# Fitting antibody loops to the surface of YjaB

The putative bacterial N-acetyltransferase YjaB poses a problem of mixed chemistry. At the site considered here, aromatic and aliphatic side chains lie close to glutamates, asparagines and an arginine. A binder has to cover greasy surface while compensating any polar groups it strips of water.

Target sequence: MIRKFETRDTESIVDVWLSASKLAHPFLSDSFLKKETDNVRNLYLPNAETWVADVDGSVVGFIALLGNEVGGLFVDPHFHGRKLGKALVDQAVSLHGLIELEVFKHNKIGRKFYARYGFEKISEGYNDMSEQFVLRLRYSA

Starting antibody Fv: VH: QITLKESGPTLVKPTQTLTLTCTFSGFILSPFGGVESWIRQPPGKALEWLASIVFGRAKIYNPSLKSRLTVTKDTSKNQVVLTMTNMDPVDTATYYCARLESTGLPYWGQGTLVTVSS VL: DIQMTQSPSSLSTSVGDRVTITCRASQDISNKLAWYQQKPGKAPKLLIYDASKLESGVASRFSGSGSGTDFTFTISSLQPEDVATYFCQQYYTLILTFGQGTKLEIK

All structures and binding outcomes here were computed, and none was measured. Binder residues carry H: for the heavy chain or L: for the light, and target residues have no prefix. Numbering is sequential along each chain. Each variant was made from, and compared with, the best design so far.

## 1. H:E101T + L:L94T

For the H:E101T + L:L94T variant, predicted affinity declined sharply. In the starting design, H:E101 in CDR-H3 hydrogen-bonded to N39, and L:L94 in CDR-L3 rested against N47. The variant could not be placed reliably on the target, so its contacts offered no explanation.

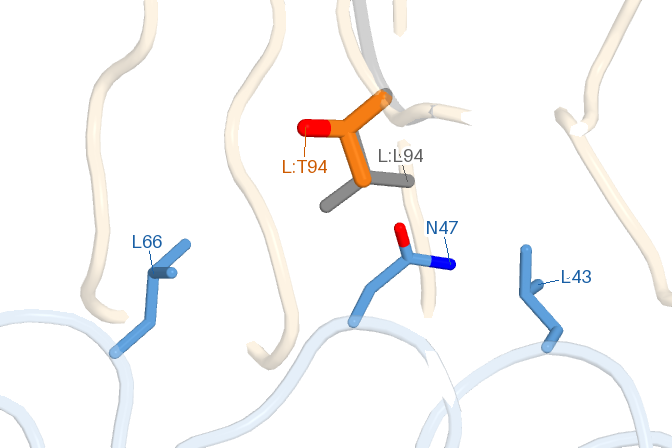
L:L94T laid onto the earlier pose near L43, N47 and L66, with the old side chain gray, the new one orange and target residues blue. In every panel, a dashed line is a polar contact in that particular model; the text counts only contacts that most of the models share.

## 2. H:L29Y + H:R57N

H:L29Y + H:R57N brought a predicted gain in complex formation. In CDR-H1, the leucine had only grazed N127, whereas the tyrosine lay against H25. In CDR-H2, asparagine gave up the arginine's salt bridge to E102 but still touched R136, now without pairing two positive charges. H:S102 also settled against N39. Better packing or relieved repulsion could explain the gain, and both substitutions were carried forward.

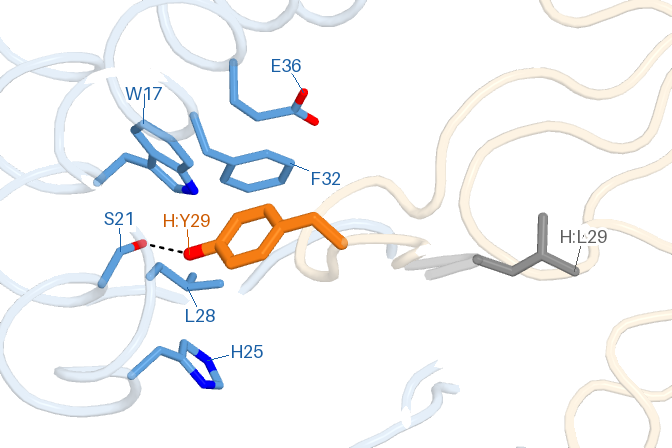
H:L29Y near W17, H25, L28 and F32, with the old binder laid onto the new pose.

## 3. H:F55K

In the models, H:F55K appeared to compromise binding severely. This CDR-H2 phenylalanine had nestled among Y44, A48, L65, L66 and G71. Lysine lay against E69 and E102 instead, and H:I60 lost contact with L66. Acidic neighbours apparently could not repay the cost of vacating a largely hydrophobic pocket.

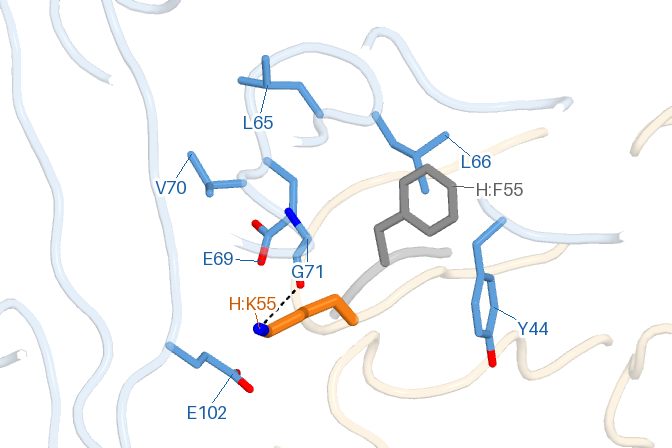
H:F55K with Y44, L65, L66, E69 and E102.

## 4. H:F55N

Predicted affinity after H:F55N was greatly reduced. Asparagine hydrogen-bonded to E69 and made a backbone hydrogen bond with R136, but all of the ring's contacts disappeared, as did that between H:P31 and F74. The new polar bonds were probably worth less than the lost packing.

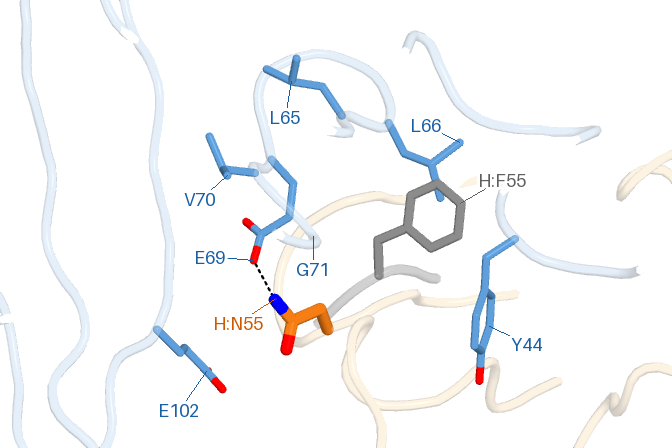
H:F55N with Y44, L66, E69 and G71.

## 5. H:F27W + H:Y29M

With H:F27W + H:Y29M, computed affinity held steady. Position H:27 stayed peripheral, brushing M129 instead of S130. Methionine exchanged the tyrosine's contact with H25 for F104, N127 and V134. Elsewhere, H:F32 replaced H:P31 against W17, and H:S102 sat less snugly on N39. These trades seemingly cancelled out, and neither substitution was kept.

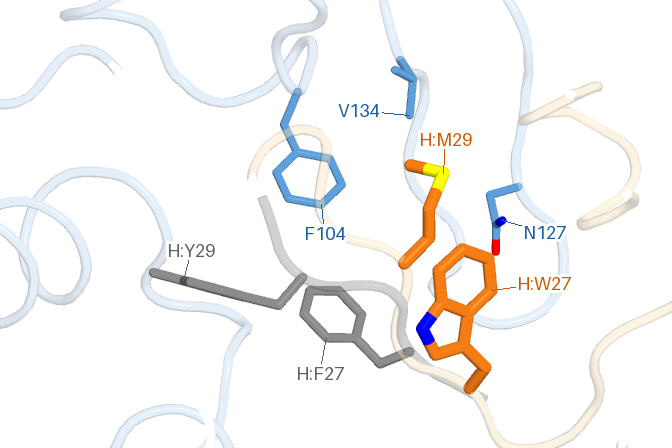
H:F27W + H:Y29M near F104, N127 and V134, with the old binder laid onto the new pose.

## 6. H:S102V

The modelled consequence of H:S102V was a large loss of binding. This CDR-H3 serine had held N39 through both backbone and side-chain hydrogen bonds. Valine kept only the backbone bond and leaned on N42, while H:P31 lost W17. A branched side chain may be too bulky to sit closely against N39.

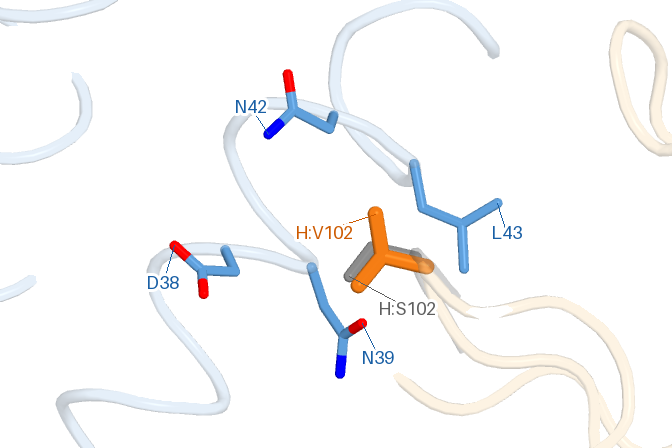
H:S102V beside D38, N39, N42 and L43.

## 7. H:F55M + H:E101S

By the calculations, H:F55M + H:E101S appeared to weaken binding greatly. Methionine stayed in the pocket and reached A64, but lost Y44 and L66. Serine removed a charge that had sat near the acidic E36, along with the hydrogen bond to N39. H:K73 gained a salt bridge to E102, while H:F32 and H:S102 each lost some packing. Either substitution could have been responsible.

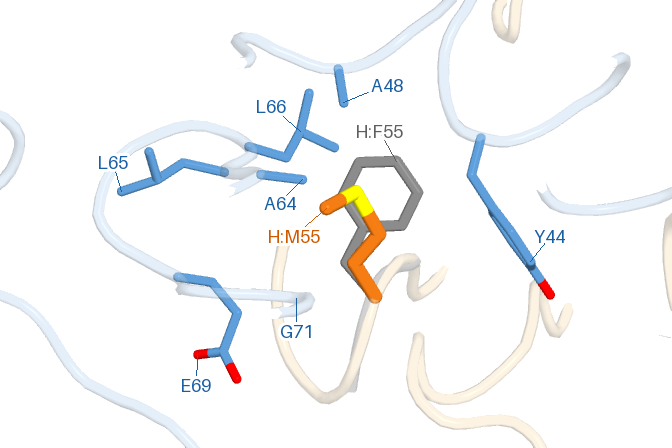
H:F55M among Y44, A48, A64, L65 and L66.

## 8. H:S30G + H:E101N

Expected affinity after H:S30G + H:E101N was reduced. H:S30 had no stable partner, and glycine only skimmed E36 and F104. Asparagine lost the glutamate's bond to N39, although H:G33 gained a backbone hydrogen bond with Y44. The missing bond or a floppier CDR-H1 might account for the decline.

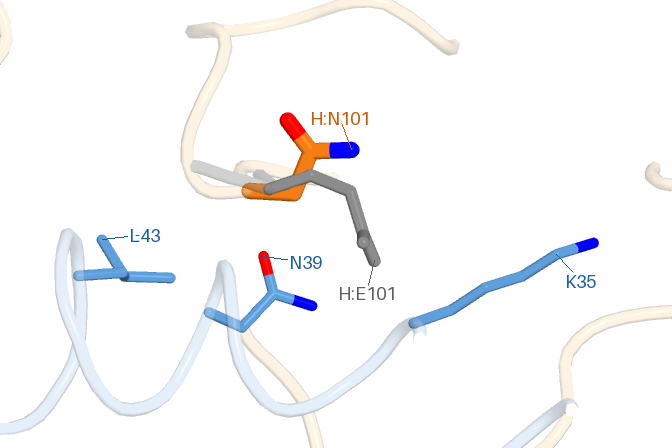
H:E101N near K35, N39 and L43.

## 9. H:F27V + H:P31K

For H:F27V + H:P31K, predicted affinity stayed about level. Valine, like the phenylalanine before it, hardly met the target. Lysine kept the proline's contact with F74 and traded W17 for a hydrogen bond to the backbone of E102, plausibly an even exchange. The pair was not carried forward.

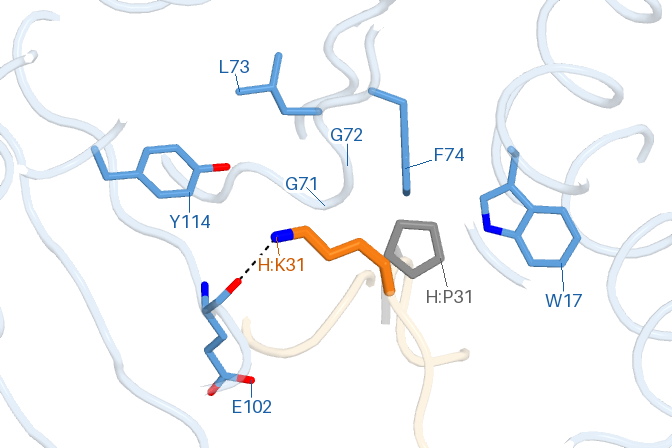
H:P31K with W17, F74 and E102.

## 10. H:N57R + H:E101D

H:N57R + H:E101D meant a loss for modelled complex formation. Restoring arginine brought back both the E102 salt bridge and the like charge beside R136. The shorter aspartate paired with K35 instead of bonding to N39. H:F32 also left A64 and took over F74 from H:P31. The added salt bridges apparently did not cover these costs.

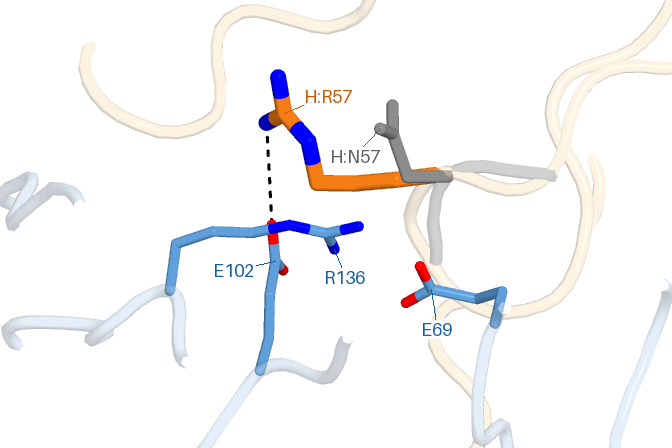
H:N57R beside E69, E102 and R136.

## 11. H:A58M

In the prediction, H:A58M appeared to damage binding badly. The CDR-H2 alanine had fitted against L66 and E69, while methionine touched L66 and G67. So modest a shift hardly explains so large a drop, though there may be little room here for a long side chain.

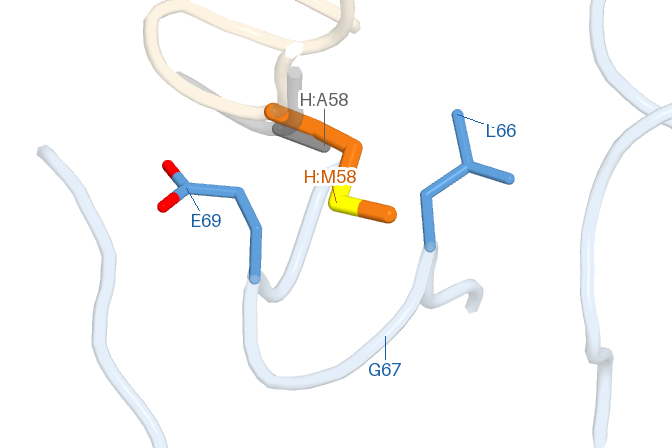
H:A58M with L66, G67 and E69.

## 12. H:G56A

Computed affinity after H:G56A was improved. Glycine had scarcely reached E69, whereas alanine rested on E102, and neighbouring H:N57 gained a backbone hydrogen bond with E69. H:F32 replaced H:P31 against F74, and H:F55 lost A48. The added methyl probably filled a small gap and may have steadied CDR-H2. This variant became the best design so far.

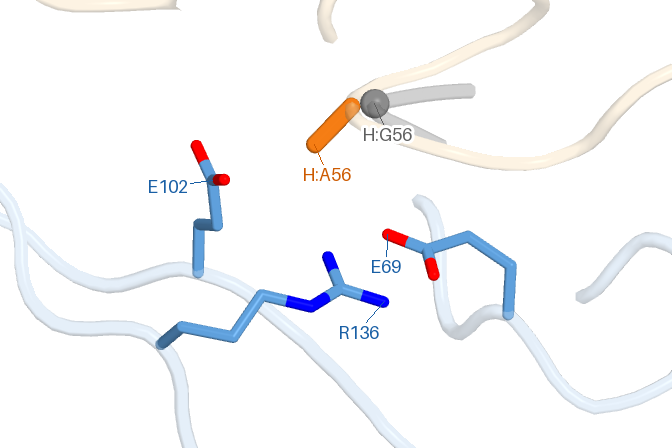
H:G56A near E69, E102 and R136.

## 13. H:S102A + L:L94Y

For the H:S102A + L:L94Y variant, modelled affinity held steady. Alanine lost the hydroxyl's hydrogen bond but kept the backbone one and lay against D38 and N39. Tyrosine added L43 and L66 to the light chain's contact with N47, while H:N57 lost its bond to E69. Alanine may have been small enough to be tolerated, or tyrosine may have offset its cost. Neither was retained.

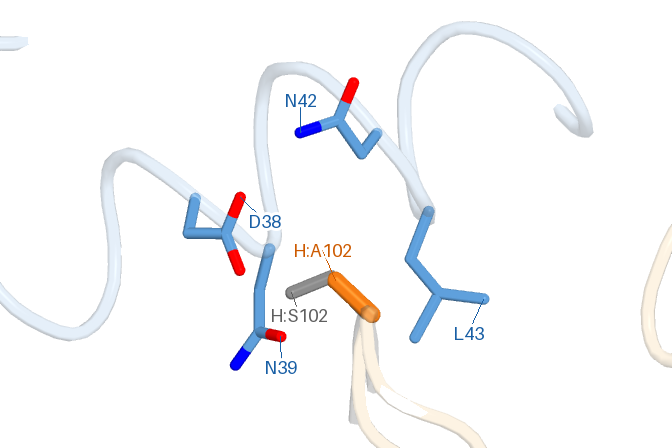
H:S102A beside D38, N39, N42 and L43.

## 14. H:N57Y + L:T93S

The predicted consequence of H:N57Y + L:T93S was a heavy loss of binding. Tyrosine spread across E69, E102 and R136 but lacked the backbone bond to E69. In CDR-L3, serine gave up a faint contact with N47. H:F55 regained A48, and H:F32 lost A64. Covering charged groups with a ring may have been costly, though that substitution was not tested alone.

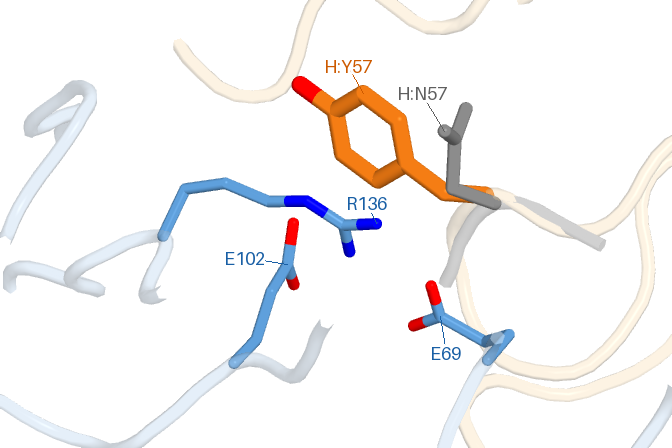
H:N57Y with E69, E102 and R136.

## 15. H:A56N

As modelled, H:A56N appeared to compromise binding. Asparagine stayed against E102 and added a hydrogen bond to it, but H:N57 lost its backbone bond with E69, and H:F32 lost A64. The larger side chain seemingly won its bond at the expense of the surrounding fit.

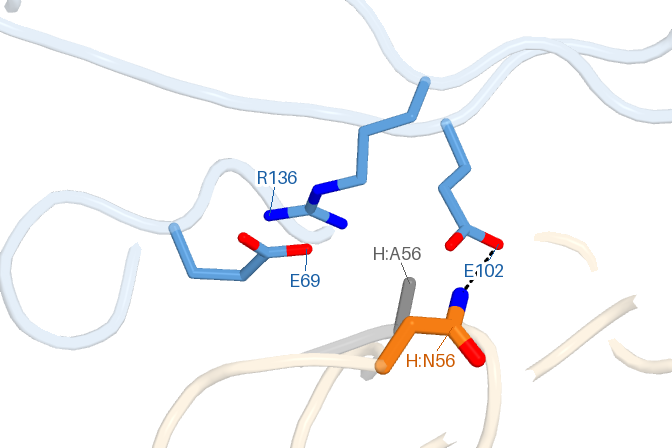
H:A56N near E69, E102 and R136.

## 16. H:S102L

Predicted affinity after H:S102L was much reduced. Leucine lay against D38 and N42 and lost both hydrogen bonds to N39. H:L100 came off L43 and H:F32 off A64, although H:F24 reached M129 and H:E101 was no longer close to E36. As with valine, extra bulk probably unseated CDR-H3.

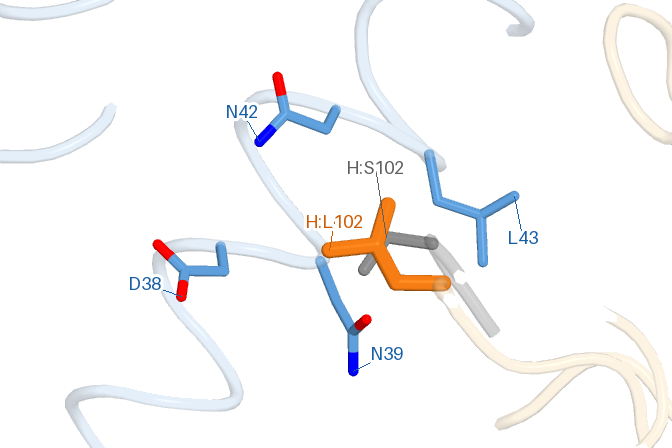
H:S102L beside D38, N39, N42 and L43.

## 17. H:F55L

For H:F55L, computed affinity fell steeply. Leucine kept G71 and touched E69 but lost Y44, L65 and L66. Elsewhere, H:F27 parted from M129, and H:E101 from E36. Hydrophobicity alone was apparently insufficient without the ring's reach and flat shape.

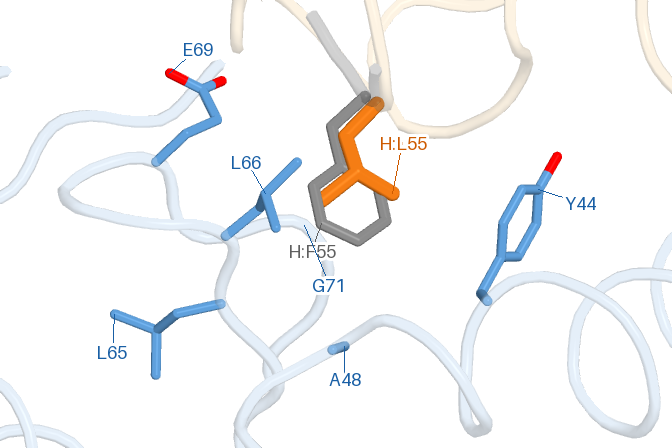
H:F55L with Y44, L65, L66, E69 and G71.

## The resulting design

The best design overall came from variant 12 and carried H:L29Y + H:G56A + H:R57N. It was predicted to bind far better than the starting Fv, with a confidently modelled interface.

Final sequence: VH: QITLKESGPTLVKPTQTLTLTCTFSGFIYSPFGGVESWIRQPPGKALEWLASIVFANAKIYNPSLKSRLTVTKDTSKNQVVLTMTNMDPVDTATYYCARLESTGLPYWGQGTLVTVSS VL: DIQMTQSPSSLSTSVGDRVTITCRASQDISNKLAWYQQKPGKAPKLLIYDASKLESGVASRFSGSGSGTDFTFTISSLQPEDVATYFCQQYYTLILTFGQGTKLEIK

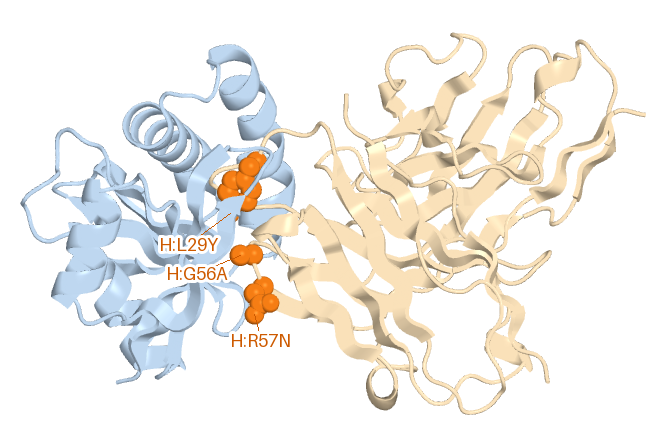
The whole final complex, with the target pale blue, the binder pale orange and the side chains of H:L29Y + H:G56A + H:R57N as orange spheres.

## What YjaB wants from a binder

The predictions favored an interface carried by the heavy chain. The clearest preference was for phenylalanine at H:55, against Y44, L65, L66 and G71, as every variant that replaced it fared far worse. H:F32, never substituted, set another ring among Y44, F62, A64 and F74.

Around that aromatic core, the models favored small residues: alanine at H:56 and H:58, and serine at H:102 against N39, with alanine a possible alternative there. Tyrosine at H:29, finally resting on F104, and a neutral asparagine at H:57, beside R136, helped as a pair. H:E101 and its bond to N39 seemed worth keeping, although it was only ever changed alongside another residue. H:27, at the rim, appeared more permissive.

The predictions argued against removing the H:55 ring, going beyond alanine in size at H:56 or H:58, and putting branched side chains at H:102. They also discouraged adding a salt bridge or hydrogen bond at the price of the existing fit.